# Mutating a nanobody against an Abi family protein

The target was an Abi family protein from Actinomycetes, possibly a single domain of it. The site lay mostly on helices and loops in its C-terminal half, where hydrophobic side chains sat beside acidic ones.

Target sequence: MLQSWFKTYVRVRNICAHHGRLWNRFLGVYPVIPKSRTVRWLNERSVFDTSNPRALERKRLYPVLVSLQSILFTISPHSTWALRLHSLLGKYQRIPLNALGMKANWDTDEFWQEAFEAGS

Starting nanobody: QVQLQESGGGLVQPGGSLRLSCAASGSIYRIIVMGWYRQTPGNQRELVATIGSRGYARYADSLKGRFTISRENAENTVYLQMNSLKPEDTAIYYCKYLLYYDYYTPGPYWGQGTQVTVSS

In silico complex, binder last:
């Protein structure tokens, strides 16, 4: 699991190093979606299940963002990162959330609400 | 200070409907998420519905189709339309706002609660 996540972060870093855009882009890889309930993840775990015709595209940025916050729950439990993300997306509403691979109601998931409250 | 006031509770017969409202007053910089929770004696508060910053909702699975959450941004008010009420829906209903009070301080705020009783 963690090896897959780091490989995905290297891809994201390389895009950024070449001044590439992260939104509305297929990354070509995705972080392995955890099956274990001991790994904090979206409450809607099936959201990336490819057998679901309404599944979100797991090769866009969103699973990377979820995996980063999953790690932050352990290494920086009072991080304000999720609140900063929410504020940034509110500021730049011209970019559709689906261009990041996100649902319009992403901020209602208990995973994200816990992240927002952790920063308070 | 932010204050939340629920209204619209009361006694209703099985099969009936109620509309709860929750108005936020005071200094509010930004609202992140609004929601409704309910609690019966001896139990923890449970999620009923939440609505995100873009107006998209999420519901507890068992309540989907009977309850509808909505928000009025101009009035900082969240609503819960409850239809086809059952005795099992009897509880104290609390609104919750996750919001910034000022530029720096996010935090959950809870209303005082409104009693809903479904009985013949």

Numbering is sequential along each chain and follows no antibody scheme. All structures were computed, so every effect on binding is a prediction and not a measurement.

Initially, the nanobody's CDR1 touched target His86, Asp107 and Phe116, CDR2 lay mainly along the stretch from Ala104 to Thr108, and CDR3 reached Leu83 and Glu117. Each round mutated the best design so far, called the reference, and was compared with it.

## Round 1: Tyr103Asp/Pro106Ala/Pro108Lys

In CDR3, Tyr103 had no steady target contact, Pro106 rested on target Leu83 and Ser120, and Pro108 lay against Glu117. With all three mutated, the modelled interface improved, and this design became the reference.

Lys108 formed a salt bridge with target Glu117, Ala106 kept only Leu83, and Asp103 grazed Ser87. Binder Val33 also gained contact with target Gln113, while binder Tyr100 gained packing and a hydrogen bond with His86. The new charge pair may have helped, but no single mutation could be credited.

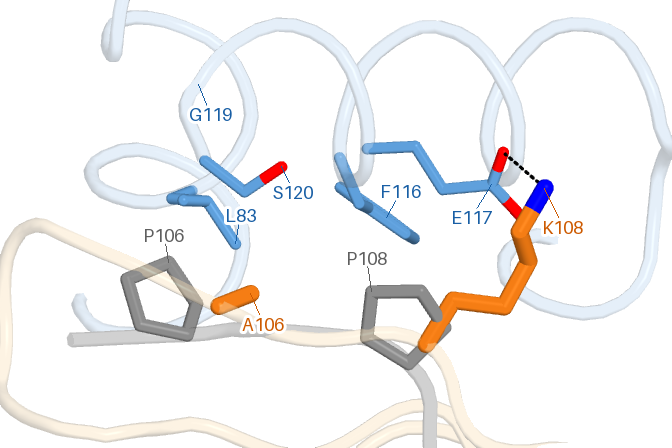
Pro106Ala and Pro108Lys near target Leu83, Glu117 and Ser120, with old side chains gray, new ones orange and target residues blue. In every panel, a dashed line is a polar contact in that particular model; the text follows the consensus of the predictions, so the two can differ.

## Round 2: Arg54Gly/Tyr101Arg/Lys108Leu

Arg54 in CDR2 hydrogen-bonded to the backbone of target Leu89 and touched Leu97. In CDR3, Tyr101 had no regular partner, and Lys108 paired with target Glu117. The variant ranked far worse and was discarded.

It could not be placed reliably on the target, leaving its contacts unknown. Glycine removes the side chain and loosens the backbone, so Arg54Gly was a plausible but unproven cause.

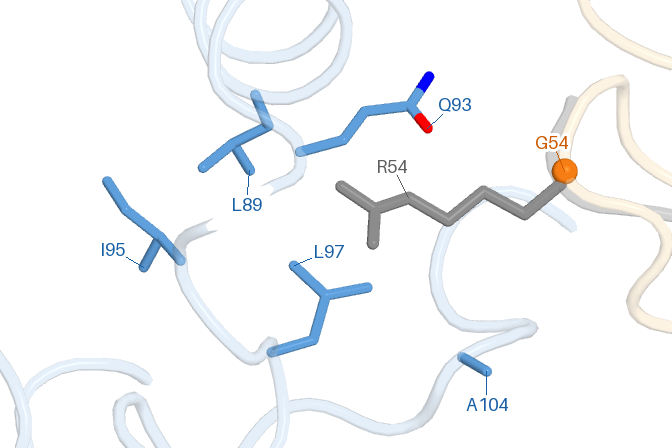
Arg54Gly, overlaid on the reference pose, near target Leu89, Gln93 and Leu97.

## Round 3: Ile32Leu/Ala57Ile/Ala106Leu

Ile32 in CDR1 sat against target His86 and Phe116, Ala57 in CDR2 hydrogen-bonded through its backbone to Asn105, and Ala106 in CDR3 touched Leu83. Together the mutations were expected to hurt binding greatly, and none was kept.

No trustworthy pose emerged. All the replacements were hydrophobic, so altered branching or added bulk may have spoiled the fit.

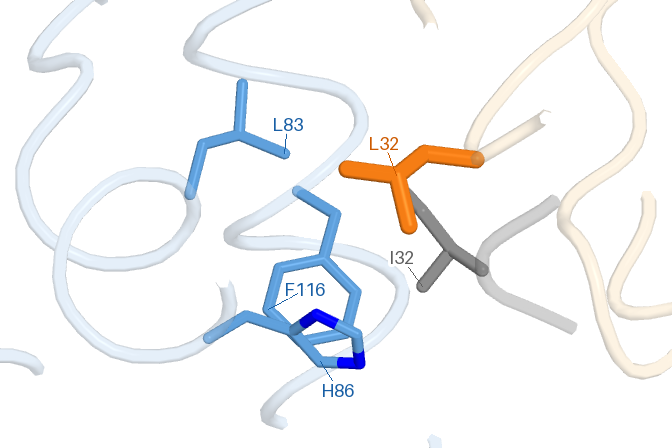
Ile32Leu beside target Leu83, His86 and Phe116.

## Round 4: Tyr104Asn

Tyr104 in CDR3 leaned on target Arg84. With asparagine there, the design ranked about the same, and the reference stayed.

Asn104 only brushed target Leu83 and Arg84, suggesting that the aromatic ring's packing had contributed little.

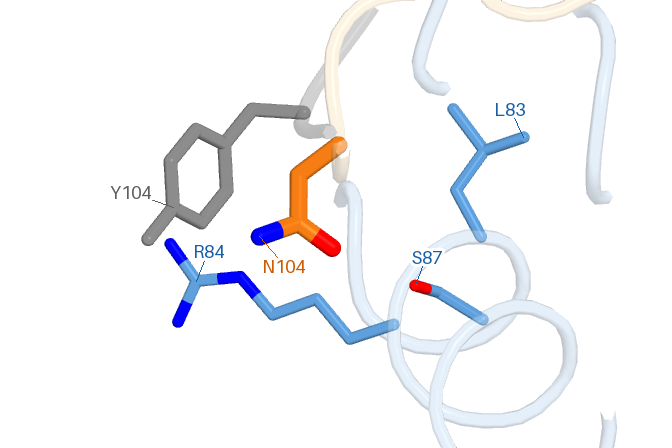
Tyr104Asn near target Leu83, Arg84 and Ser87.

## Round 5: Lys108Tyr

Lys108 in CDR3 lay along target Glu117 and formed a salt bridge with it. Tyrosine left the modelled interaction essentially unchanged, and lysine was retained.

Tyr108 still contacted Glu117, without the charge pair. Elsewhere, binder Arg54 gained target Gln93, and binder Tyr100 lost its packing against His86. The salt bridge therefore seemed replaceable, a reason not to attribute round 1 to it alone.

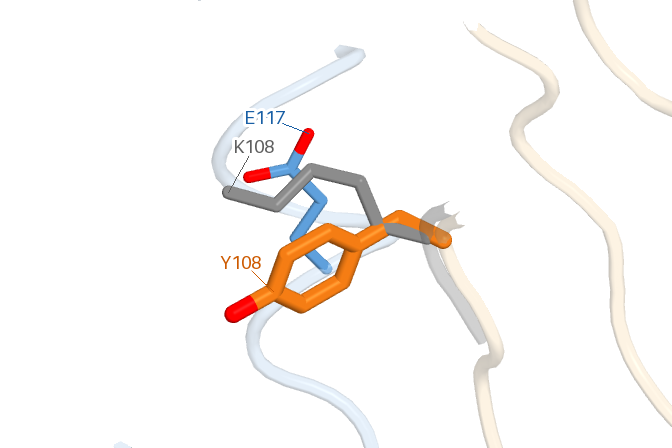
Lys108Tyr beside target Glu117.

## Round 6: Arg58Ser

Arg58 in CDR2 formed a salt bridge with target Glu44, hydrogen-bonded to Thr108, and rested on Thr108 and Asp109. The serine variant was a comparable predicted binder and was not adopted.

Ser58 kept only the packing against Thr108. Polar contacts on a protein surface compete with water, which might explain why arginine's network offered little net benefit.

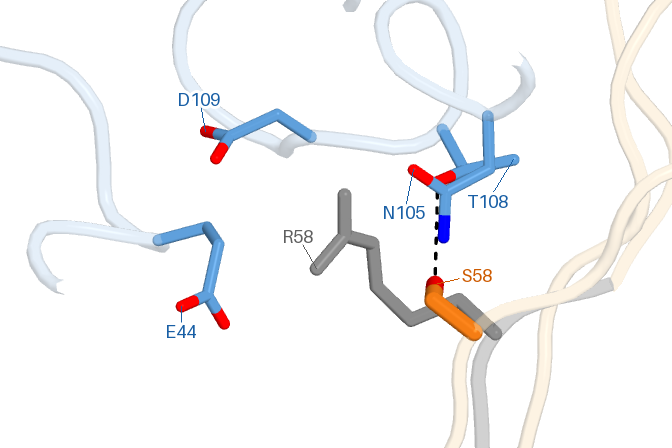
Arg58Ser near target Glu44, Thr108 and Asp109.

## Round 7: Ala57His

Ala57 in CDR2 met target Asn105 through a backbone hydrogen bond. Histidine was expected neither to help nor to hurt, so alanine remained.

His57 preserved that bond, and the backbone of binder Asp103 gained one to target Ser87. A main-chain contact can survive a change of side chain, which probably explained this tolerance.

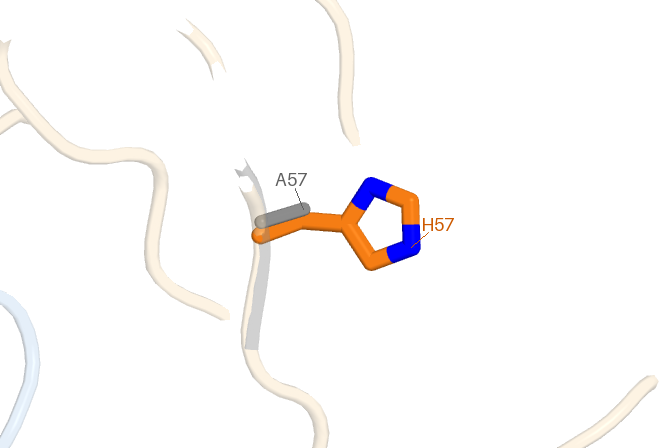
Ala57His, with no target residue near enough to draw.

## Round 8: Ile32Arg/Leu98Asn/Tyr100Ile

Ile32 in CDR1 contacted target His86 and Phe116. In CDR3, Leu98 lay against target Phe116 and Glu117, while Tyr100 covered Leu83, His86 and Ser87, hydrogen-bonding to His86 and the Ser87 backbone. The modelled interface deteriorated sharply, and the variant was dropped.

Its placement was too uncertain to read contacts from. Putting charged and polar groups beside Phe116 while removing the tyrosine's ring and hydroxyl probably disrupted a central patch, though the individual effects could not be separated.

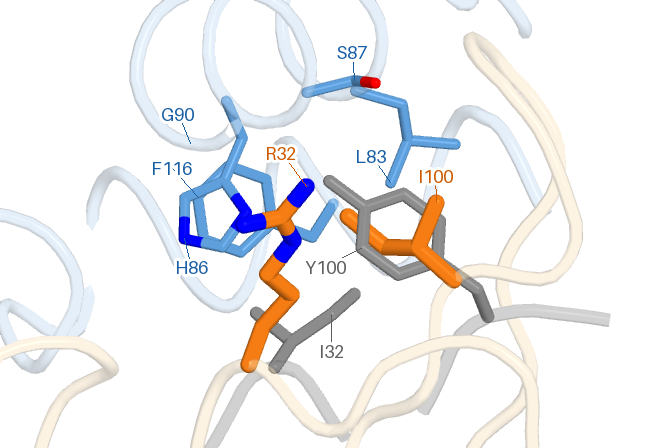
Tyr100Ile and Ile32Arg among target Leu83, His86, Ser87 and Phe116.

## Round 9: Arg58Leu

Leucine replaced the CDR2 arginine that reached target Glu44, Thr108 and Asp109. The modelled interaction held steady, and the reference was unchanged.

Like serine, Leu58 touched only Thr108. Similar outcomes from a small polar residue and a hydrophobic one suggested an undemanding position.

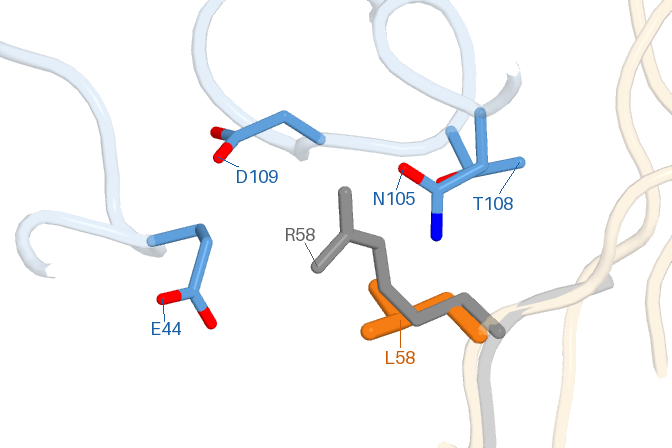
Arg58Leu near target Glu44, Thr108 and Asp109.

## Round 10: Val33Asn

Val33 in CDR1 nestled against target Asp107 and Gln113. Asparagine made the nanobody a poorer predicted binder and was rejected.

Asn33 hydrogen-bonded to Gln113 but lost valine's packing. The bond apparently did not repay the cost of fitting an amide into this space and stripping away its water.

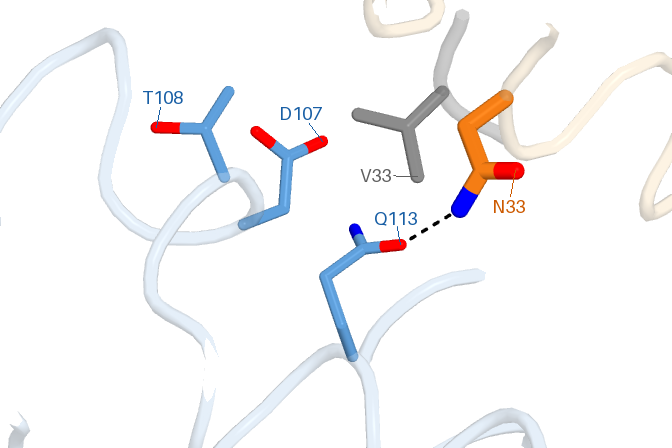
Val33Asn beside target Asp107, Thr108 and Gln113.

## Round 11: Arg58His

Binder Arg58, still engaging target Glu44, Thr108 and Asp109, was changed to histidine. This design ranked level with the reference and was set aside.

His58 merely skimmed target Asn105 and Thr108, further evidence that the interface depended little on this side chain.

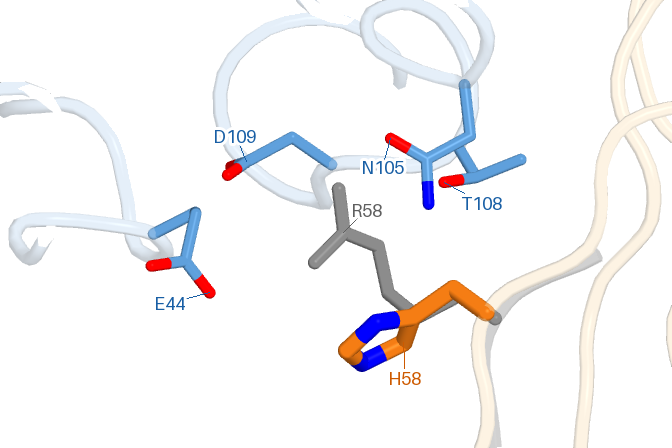
Arg58His near target Glu44, Asn105, Thr108 and Asp109.

## Round 12: Thr50Arg

Thr50 in CDR2 touched only target Thr108. With arginine, the modelled interaction got stronger, giving a new reference.

Arg50 lay against target Thr108 and Gln113, hydrogen-bonded to the Thr108 backbone, and formed a salt bridge with Glu110. Its length and positive charge probably let it use partners beyond threonine's reach. The gain came even though binder Tyr100 lost its packing against target His86.

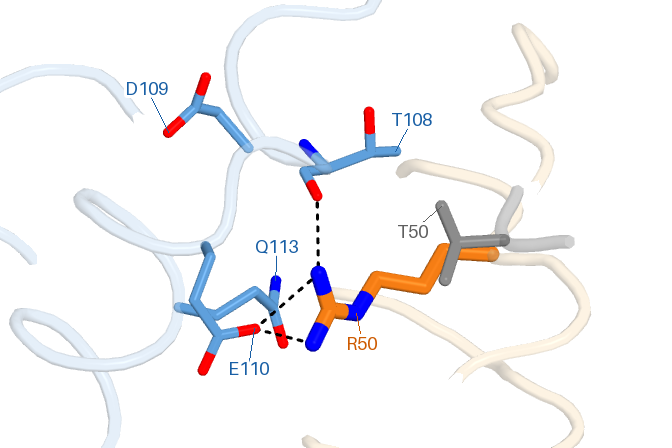
Thr50Arg beside target Thr108, Glu110 and Gln113.

## Round 13: Arg30Ile/Arg58Ser/Leu98Ile

Arg30 in CDR1 grazed target Ser87. Arg58 in CDR2 now hydrogen-bonded to target Thr108 and rested on it and Asp109, while Leu98 in CDR3 contacted Phe116 and Glu117. The modelled interaction got weaker, so the mutations were not carried forward.

Ile30 had no steady contact, Ser58 hydrogen-bonded to Thr108, and Ile98 kept leucine's partners. However, binder Tyr100 lost its hydrogen bonds to target His86 and the Ser87 backbone. Arg58Ser had been neutral in the earlier reference, which cast suspicion on the other mutations. Branching closer to the backbone at position 98 might have shifted CDR3.

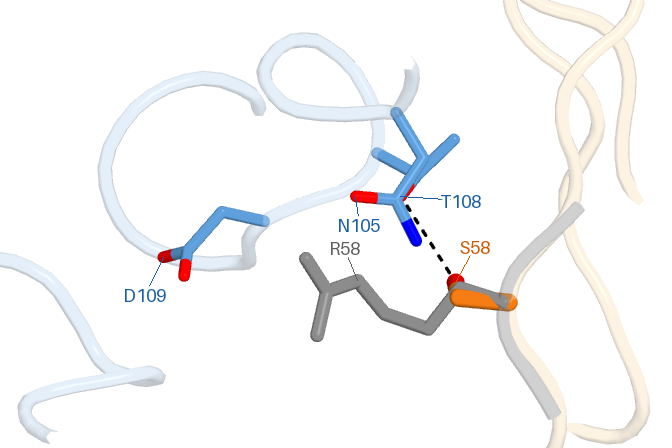
Arg58Ser near target Asn105, Thr108 and Asp109.

## Round 14: Tyr29Ser

Tyr29 in CDR1 made no lasting contact with the target. Serine made no appreciable difference to predicted binding, and tyrosine stayed.

Ser29 also lacked a partner, as would suit a position outside the interface. The backbone of binder Asp103 gained a hydrogen bond to target Ser87, without evident benefit.

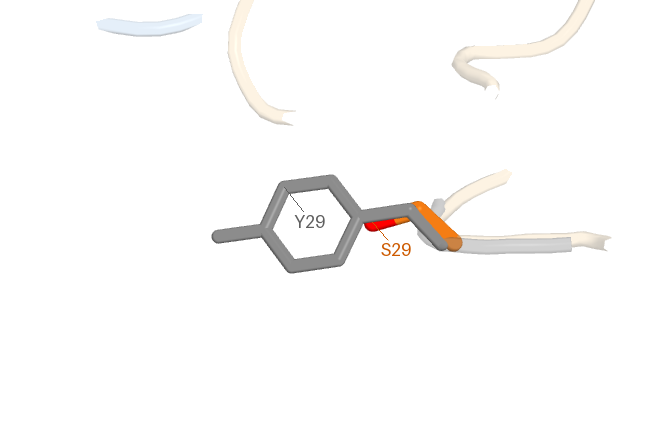
Tyr29Ser, with no target residue close enough to show.

## Round 15: Val33Ser

In the reference carrying Arg50, Val33 of CDR1 touched only target Gln113. The serine variant ranked better and became the reference.

Ser33 hydrogen-bonded to Gln113. So had the unfavorable Asn33, meaning that the bond alone could not explain the gain. Serine's smaller size may have allowed it without crowding. Binder Arg50, absent in round 10, also contacted Gln113 and may have changed what fitted here.

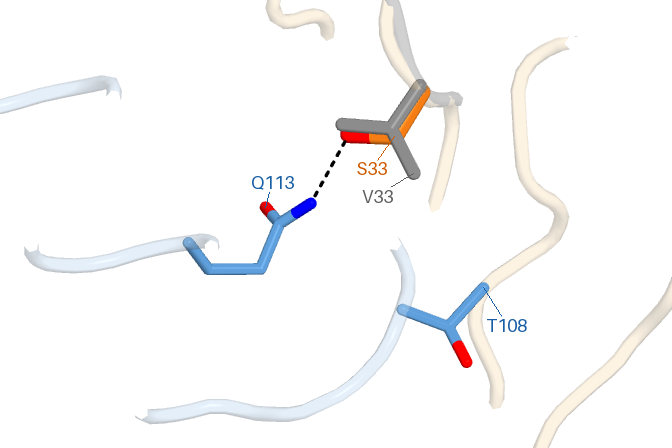
Val33Ser beside target Thr108 and Gln113.

## Round 16: Asp102Glu

Asp102 in CDR3 had no consistent target partner. Lengthening it to glutamate left the ranking about the same, and the reference stood.

Glu102 found no partner either, but its neighbors' contacts shifted. Binder Leu98 gained target Gln113, and Tyr104 gained Thr80 and Leu83. Binder Tyr100 lost hydrogen bonds to His86 and the Leu83 backbone, and Ala106 lost Leu83. These changes may have offset one another.

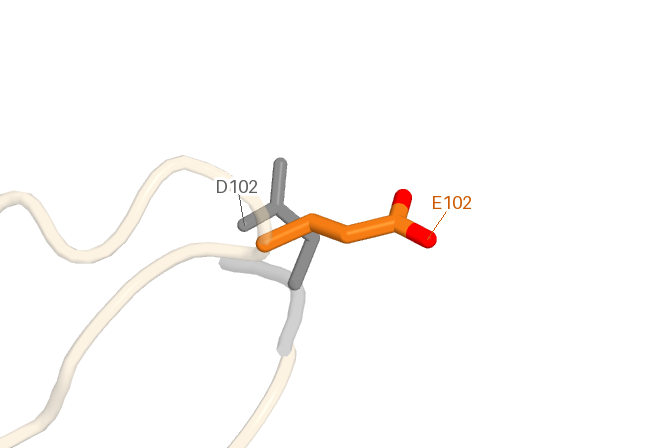
Asp102Glu, with no target residue within drawing range.

## The final design

The best design came from round 15 and carried Val33Ser/Thr50Arg/Tyr103Asp/Pro106Ala/Pro108Lys. It was a far better predicted binder than the starting nanobody, with moderate confidence in its modelled interface.

Final nanobody: QVQLQESGGGLVQPGGSLRLSCAASGSIYRIISMGWYRQTPGNQRELVARIGSRGYARYADSLKGRFTISRENAENTVYLQMNSLKPEDTAIYYCKYLLYYDDYTAGKYWGQGTQVTVSS

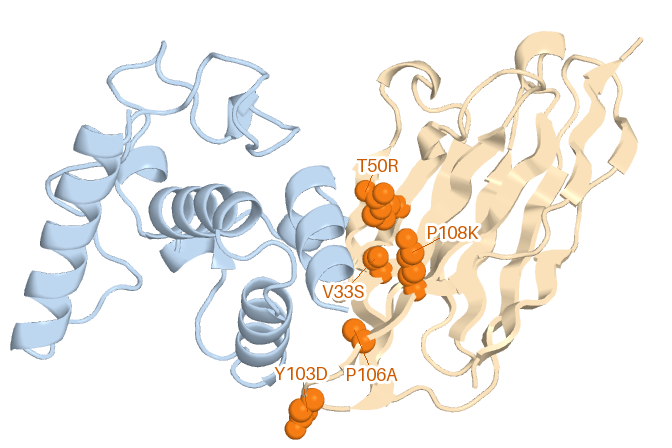
The final complex, with the target pale blue, the binder pale orange and the side chains that differ from the start as orange spheres.

## What this target wants from a binder

The predictions favored keeping hydrophobic Ile32 and Leu98 against target Phe116, and aromatic, hydrogen-bonding Tyr100 along target Leu83, His86 and Ser87. Evidence for these binder residues, and for Arg54, came only from combined mutations. Binder Ser53, Tyr56 and Lys96 also contacted the target but were never varied.

The clearest preferences lay around target Thr108, Glu110 and Gln113: a long, positive arginine at binder position 50 and, alongside it, a small, polar serine at 33. Against target Glu117, binder position 108 accepted lysine or tyrosine. Binder positions 29, 57, 58, 102 and 104 tolerated the single mutations tried, without predicted gain.

The predictions argued against asparagine at binder position 33, at least with Thr50 present. They also favored avoiding combinations that stripped the side chain from Arg54, or altered the shape or polarity of Ile32, Leu98 and Tyr100.